# Mutating a minibinder against a bacterial cold shock domain-containing protein

The target is a cold shock domain-containing protein from bacteria.

Target sequence: MQNSRKTGAVKFFNATKGYGFIIDDDTKNDVFVHVSDLSDPRMKNTLRSGDFVTFEIKDGKKGIKAVNVKNH

Starting binder sequence: MSEPERRLFNKLLGNGIKRGLAESVVEVVYVAAASGDPAEGIEEKFRRRFRSLVNFYADDYDDPEAAARILDRLLPSIVEVFRELARELAQ

Predicted structure:
């Protein structure tokens, strides 16, 4: 099992509902992100489509999601 | 909200999808069309995104898997709305 740091771009982030999707640069698949998995809670209101982010993939019972999401 | 988006939203409500999930499904479809996502493979991309949304909204449903099955059944109609929006936004 490997936890590697990935790069991507924000597809969109819905601040009102508290979720979004990130485009994984490697796979080109969208990865779900929950507001609680943003590394800085202030990102909720500053993330924009196209923003460069780094993140990790978590594969759990509720499916695959991005965790420890950081913008740069 | 555009006419195709409103039609999709109302269709989702009419099939038992609650407002929150319905709004998020419409948003996913619109963003895919507006960002120029290729139509090739879009059905599989929507299926995965909608699964993530069902998980996010799971507490609103007695049976979240039933909501997922409804979205799977409607997927061809949803893809047609995607194609309609993509065509309109390309003009």
């Amino acid at each position: 099992m490997q936890n590697s740091r990935k790069t991507g771009a924000v597809k969109f982030f819905n601040a009102t509902k508290g979720y979004g999707f990130i485009i994984d640069d490697d796979t080109k698949n969208d990865v779900f992100v929950h507001v609680s998995d943003l590394s800085d809670p202030r990102m909720k209101n500053t993330l924009r489509s196209g923003d460069f982010v780094t993140f990790e993939i978590k594969d759990g019972k509720k499916g695959i999601k991005a965790v420890n999401v950081k913008n740069h | 909200m555009s006419e195709p988006e409103r039609r999709l939203f109302n269709k989702l409500l009419g099939n038992g999808i609650k407002r929150g999930l319905a709004e998020s499904v419409v948003e996913v479809v619109y963003v895919a069309a507006a960002s120029g996502d290729p139509a090739e493979g879009i059905e599989e991309k929507f299926r995965r995104r909608f699964r993530s949304l069902v998980n996010f909204y799971a507490d609103d449903y007695d049976d979240p898997e039933a909501a997922a099955r409804i979205l799977d059944r409607l997927l061809p109609s949803i893809v047609e709305v995607f194609r309609e929006l993509a065509r309109e936004l390309a003009q």

Every structure and binding outcome here comes from computational prediction, and none has been measured.

## 1. R48N

Problem: In which direction does predicted affinity for the target move with R48N?

Solution: Upward. In helix 3 of the binder, R48 hydrogen-bonds to target N29, whereas the shorter, neutral asparagine has no lasting contact. Binder S35 also loses its hydrogen bond to target K11. These losses do not explain the gain. R48N is carried forward in the best design so far.

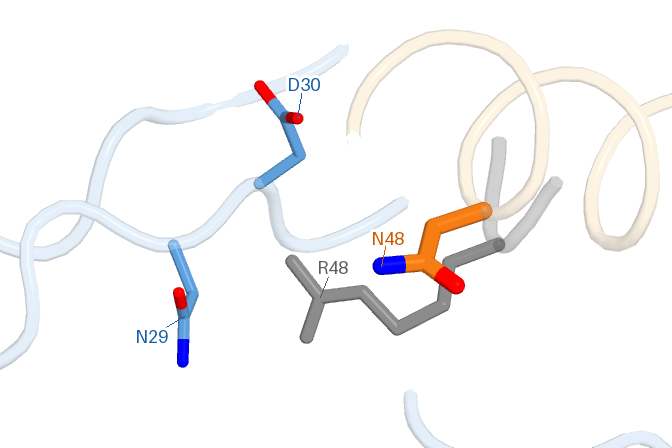
R48N beside target N29 and D30, with the old side chain in gray, the new one in orange and target residues in blue. Here and below, any dashes link polar atoms that lie close in one sampled model; the description keeps to bonds found in a majority of the models.

## 2. Y57E

Problem: Does Y57E damage predicted binding to the target?

Solution: It does; predicted binding suffers. Binder Y57, in helix 3, hydrogen-bonds to target K17. Glutamate finds no stable partner despite its complementary charge, although the backbone of binder G20 picks up a hydrogen bond to that lysine. A large ring may suit this spot better than a short acid.

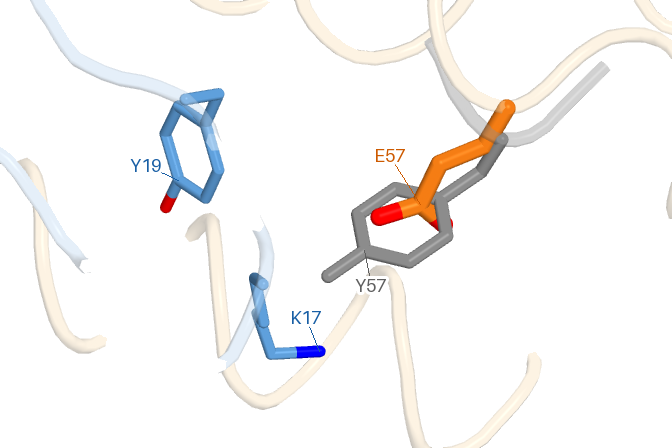
Y57E with target K17 and Y19.

## 3. E27Q

Problem: If we swap in E27Q, is the binder expected to hold the target any differently?

Solution: Yes, its predicted hold is far weaker. Binder E27, in helix 2, rests against target F12 and N14 and hydrogen-bonds to target N14 and Y19. Glutamine keeps the F12 contact and the N14 bond, but loses the Y19 bond and the packing against N14. The site probably favors a carboxylate, whose oxygens can both accept hydrogen bonds.

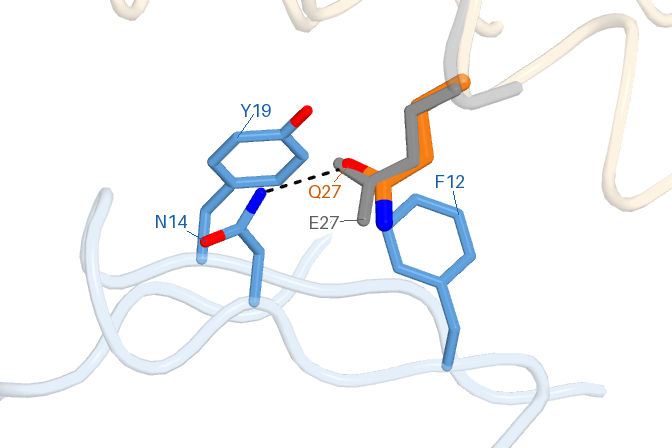
E27Q with target F12, N14 and Y19.

## 4. S52K

Problem: After the S52K mutation, does predicted binding go down?

Solution: Yes, the prediction drops sharply. Binder S52, in helix 3, lies against target F21 and F32. Lysine still touches both and adds hydrogen bonds to the backbone of target K62 and I64, while binder S35 regains its bond to target K11. The cost of fitting a long, charged side chain against aromatic rings plausibly outweighs these additions.

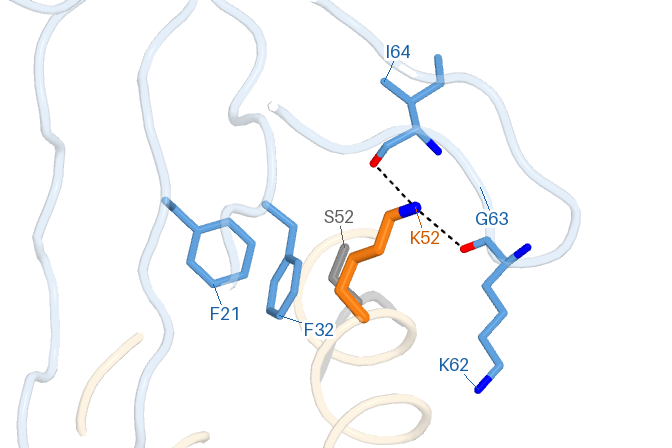
S52K with target F21, F32, K62 and I64.

## 5. F56W

Problem: Which way does computed affinity move with F56W?

Solution: Downward. Binder F56, in helix 3, nestles against target Y19, F32 and H34. Tryptophan keeps these neighbors, and its backbone hydrogen-bonds to target K62, but binder Y57 loses its bond to target K17. The larger ring may fit less comfortably, though the contacts leave the cause uncertain.

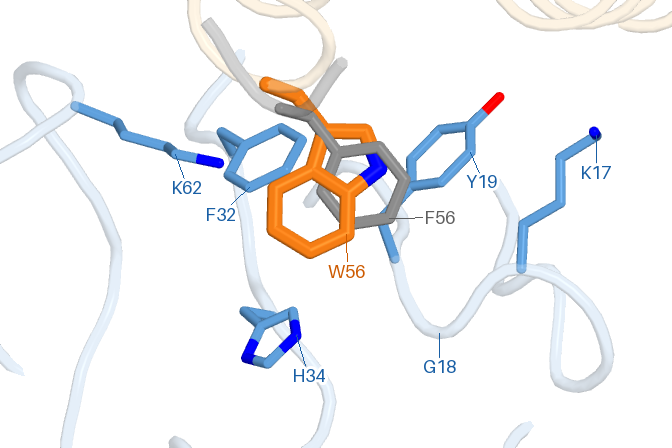
F56W with target Y19, F32, H34 and K62.

## 6. F56H

Problem: Does F56H harm modelled binding?

Solution: It doesn't; modelled binding is stable. Histidine stays against target Y19 and F32, gives up target H34 and hydrogen-bonds to the backbone of target K17. Binder Y57 again loses its bond to that lysine, and binder D37 comes near the like-charged target D30. A compact ring seems sufficient, with the new bond perhaps offsetting lost packing. The best design so far keeps F56.

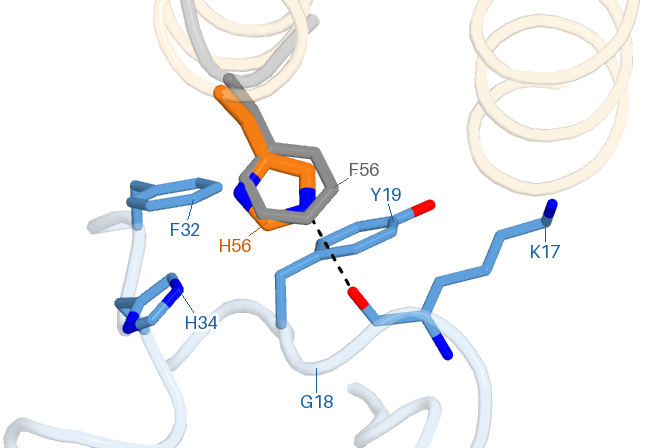
F56H with target K17, Y19, F32 and H34.

## 7. E27K

Problem: With E27K swapped in, does the binder's predicted grip change?

Solution: Yes, it is predicted to be far weaker. The variant cannot be placed reliably on the target, so its contacts are unknown. Lysine reverses the charge and cannot accept hydrogen bonds through its side chain, which probably dismantles the glutamate's links to target N14 and Y19.

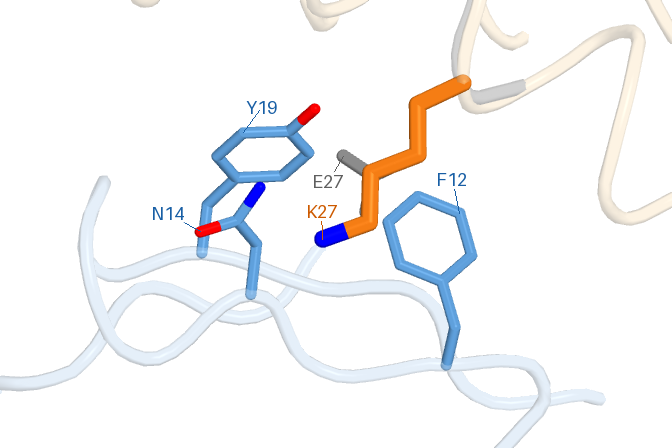
E27K, laid onto the earlier design's pose, with target F12, N14 and Y19.

## 8. S24A

Problem: Does computed binding fall after the S24A mutation?

Solution: Yes, it falls. Binder S24, in helix 2, both touches target Y19 and hydrogen-bonds to it. Alanine preserves the touch but has no hydroxyl for the bond. Binder Y57 also loses its bond to target K17, but F56H tolerates that loss, so the missing hydroxyl is the likelier cause.

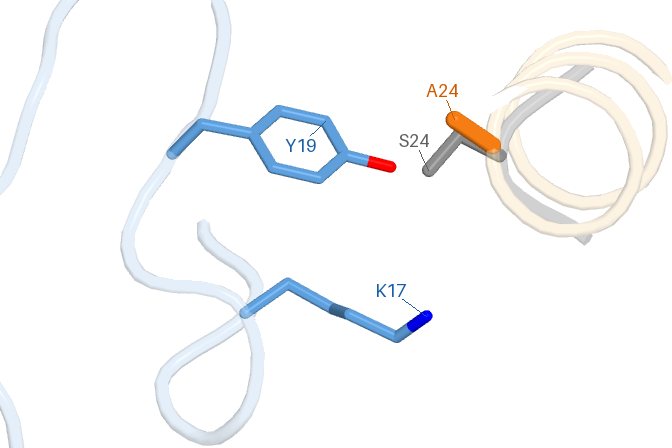
S24A with target K17 and Y19.

## 9. R49M

Problem: In which direction does R49M move predicted affinity?

Solution: Upward. Binder R49, in helix 3, lies against target F21 and D30 and forms a salt bridge with the latter, but sits near the positive target K11. Methionine keeps the packing without the charge, and a flexible nonpolar chain plausibly suits a spot between a phenyl ring and a lysine.

Elsewhere, binder K45 now leans on target D30 and approaches target K11, while binder D37 comes near target D30, so some like charges remain close. R49M joins R48N in the best design so far.

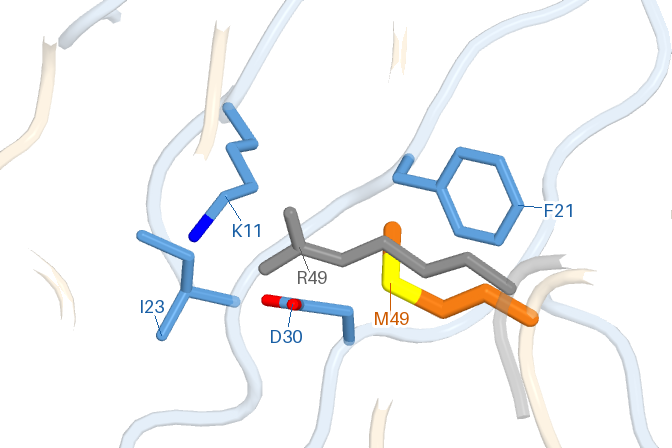
R49M with target K11, F21, I23 and D30.

## 10. Y57W

Problem: Is Y57W expected to damage binding?

Solution: It isn't; predicted binding is steady against the best design so far. Tryptophan trades the tyrosine's hydrogen bond to target K17 for packing against the same residue. A broad ring can lie along a lysine side chain, which appears to serve about equally well. The binder keeps Y57.

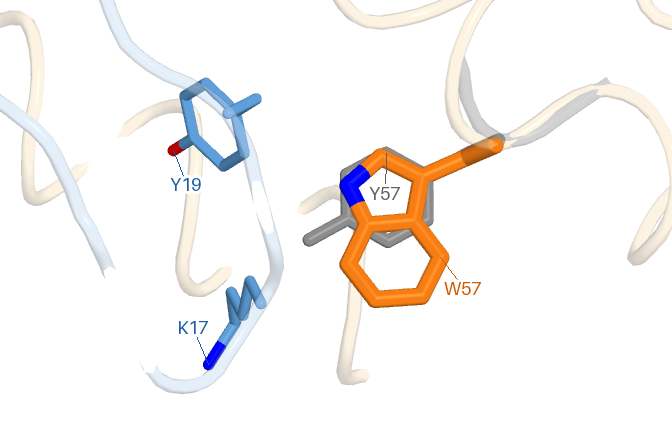
Y57W with target K17 and Y19.

## 11. V31A

Problem: If we swap in V31A, does the modelled binder hold on any differently?

Solution: Not really; it is much as before. Binder V31, in helix 2, touches target K11 and F12, and the smaller alanine still reaches both. Binder V28 gains a contact with target F21, which may make up for the lost bulk. The mutation is not carried forward.

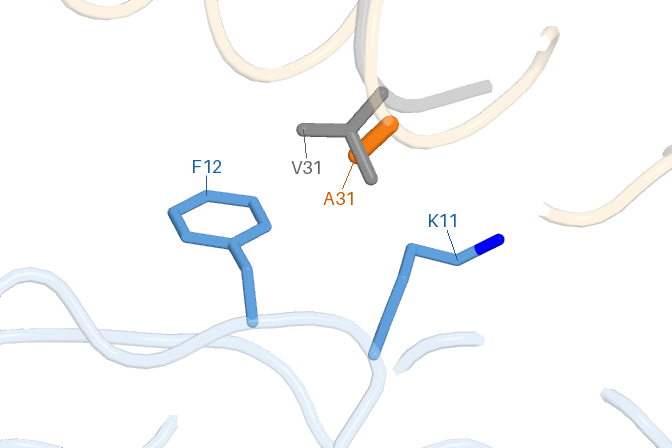
V31A with target K11 and F12.

## 12. V31Q

Problem: After the V31Q mutation, does predicted binding decline?

Solution: No, it stays about level. Glutamine remains against target F12 but loses target K11, and binder V28 again reaches target F21. The position seems to have room for a longer, polar side chain without rewarding it. The binder retains V31.

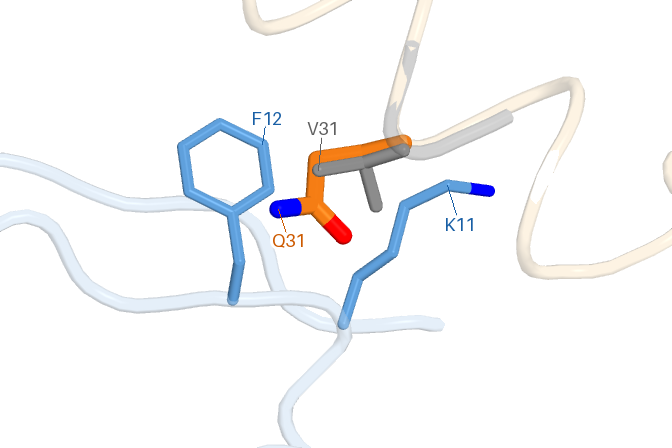
V31Q with target K11 and F12.

## 13. A32E

Problem: Where does computed affinity go with A32E?

Solution: Nowhere much; it stays put. Binder A32, in helix 2, only grazes target K11. Glutamate forms a salt bridge with that lysine but also nears the negative target D30. Binder D37 loses these very same interactions, so one acid appears simply to replace another. A32E is set aside.

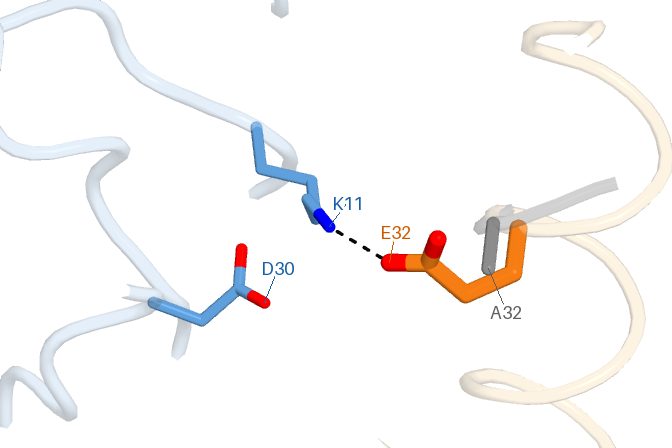
A32E with target K11 and D30.

## 14. Y57F

Problem: Does Y57F impair predicted binding?

Solution: It doesn't; predicted binding is stable. Without the hydroxyl, the ring rests against target K17 instead of hydrogen-bonding to it. Together with Y57W and Y57E, this suggests that the aromatic ring matters more than the bond. Tyrosine stays in the best design so far.

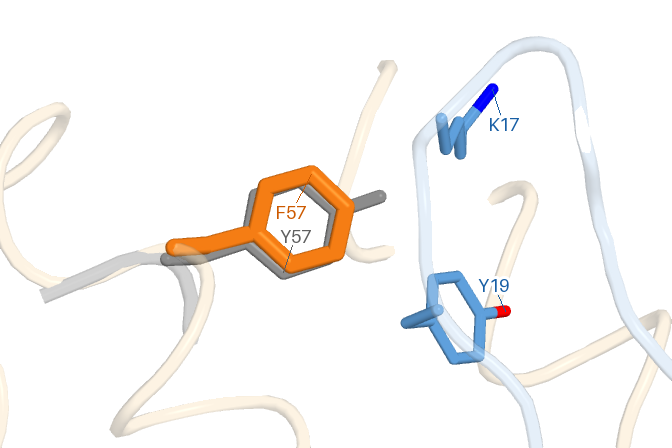
Y57F with target K17 and Y19.

## 15. V31E

Problem: Is the V31E variant expected to hold the target any differently?

Solution: Not really; its predicted hold is about the same. Like glutamine, glutamate touches target F12 and loses target K11, while binder V28 gains target F21. No salt bridge to the lysine appears, a reminder that neighboring opposite charges need not pair. This mutation is not kept.

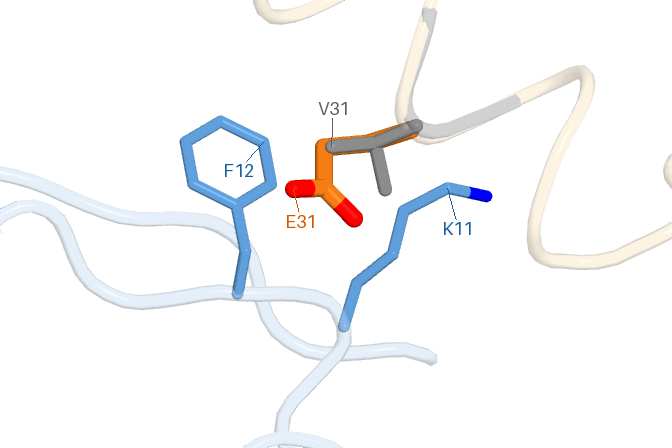
V31E with target K11 and F12.

## 16. D37K

Problem: Does modelled binding go down after the D37K mutation?

Solution: No, it stays roughly level. D37, in a binder loop, forms a salt bridge with target K11 while lying near the like-charged target D30. Lysine makes no persistent contact, so an attraction and a repulsion vanish together and may cancel.

Binder K45 also shifts, giving up its packing and salt bridge with target D30, moving away from target K11 and hydrogen-bonding to the backbone of target K28. The binder keeps D37.

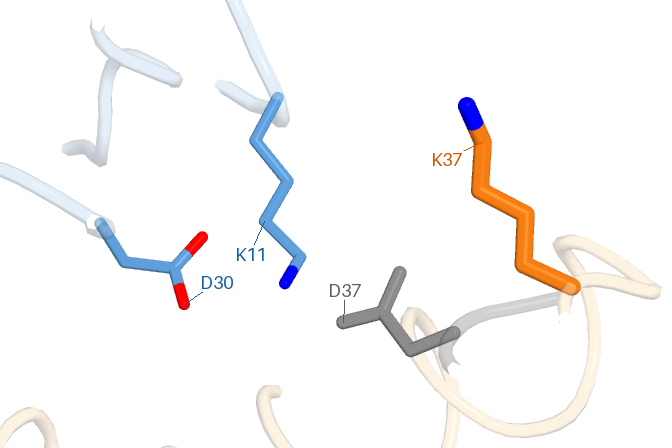
D37K with target K11 and D30.

## 17. D37G

Problem: Which way does predicted affinity move with D37G?

Solution: Neither way to speak of. Glycine also drops the aspartate's contacts, binder K45 rearranges as it does with D37K, and binder M49 now touches target K11. Since both reversing the charge and removing the side chain are tolerated, this loop residue probably contributes little overall. D37G is not adopted.

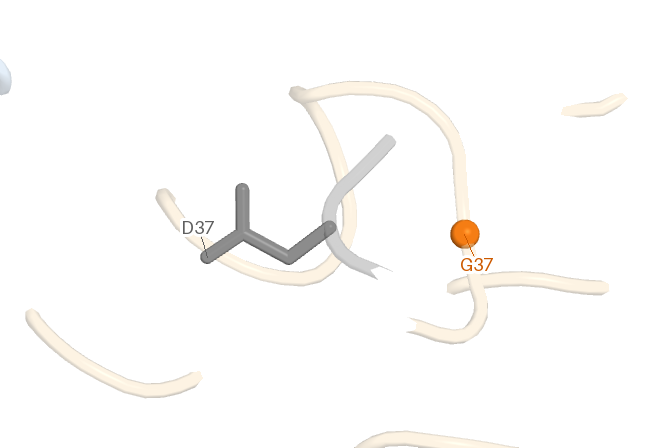
D37G, with the old binder laid onto the new pose and no target residue close enough to draw.

## 18. K45W

Problem: Does K45W damage computed binding?

Solution: It does; computed binding suffers badly. Binder K45, in helix 3, rests on target D30 and forms a salt bridge with it, close to target K11. Tryptophan touches both and hydrogen-bonds to the aspartate. Binder D37 moves away from target D30, and binder L53 loses contact with target F21.

The D37 variants lose the same salt bridge at no clear cost, so the likelier explanation is that the bulky ring disturbs how helix 3 sits on the aromatic surface. The binder keeps K45.

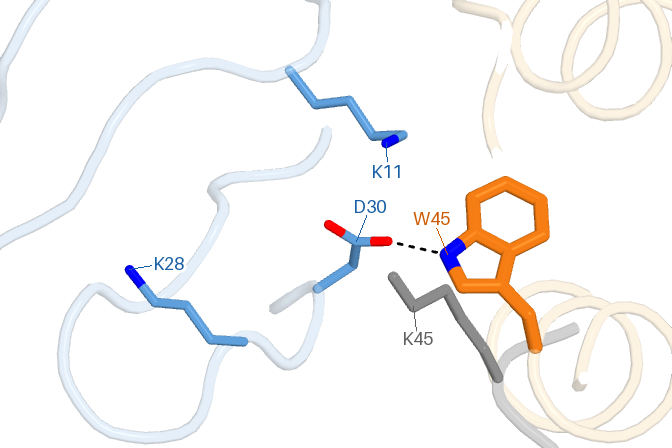
K45W with target K11, K28 and D30.

## The final design

The best design overall carries R48N and R49M. It is predicted to bind far better than the starting design, and its interface is modelled with confidence.

Final sequence: MSEPERRLFNKLLGNGIKRGLAESVVEVVYVAAASGDPAEGIEEKFRNMFRSLVNFYADDYDDPEAAARILDRLLPSIVEVFRELARELAQ

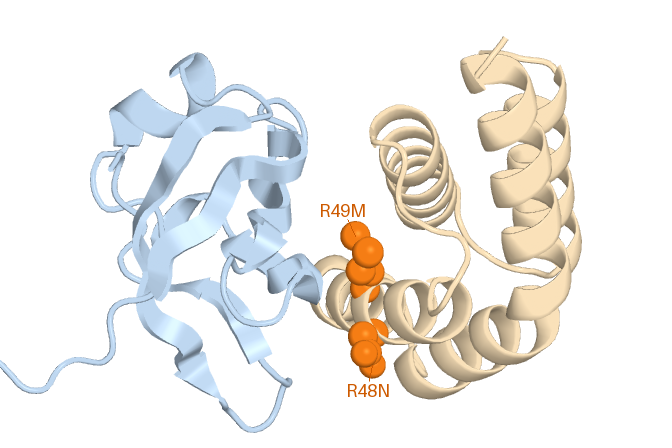
The final complex, with the target in pale blue, the binder in pale orange and the side chains changed by R48N and R49M as orange spheres.

## What this target wants from a binder

The predictions favor covering the aromatic residues on the target's strands, F12, Y19, F21 and F32, with binder helices 2 and 3. On helix 2, they favor precise polar partners: glutamate at 27 to hydrogen-bond with target N14 and Y19, and serine at 24 to bond with that same tyrosine.

On helix 3, they favor methionine over arginine at 49, a small residue such as serine at 52, a compact ring at 56 and an aromatic side chain at 57. Asparagine is preferred to arginine at 48, for reasons the contacts do not reveal. Binder E23, V28, L53 and N55 also meet the target, but no variant tests them. Binder positions 31, 32 and 37 accept the substitutions tried without a predicted gain.

The predictions argue against glutamine or lysine at binder position 27, removing the hydroxyl at 24, lysine at 52, glutamate at 57 and tryptophan at 45 or 56. Several of those variants add hydrogen bonds and still lose predicted affinity, which suggests that a comfortable fit on the aromatic surface matters more than extra contacts.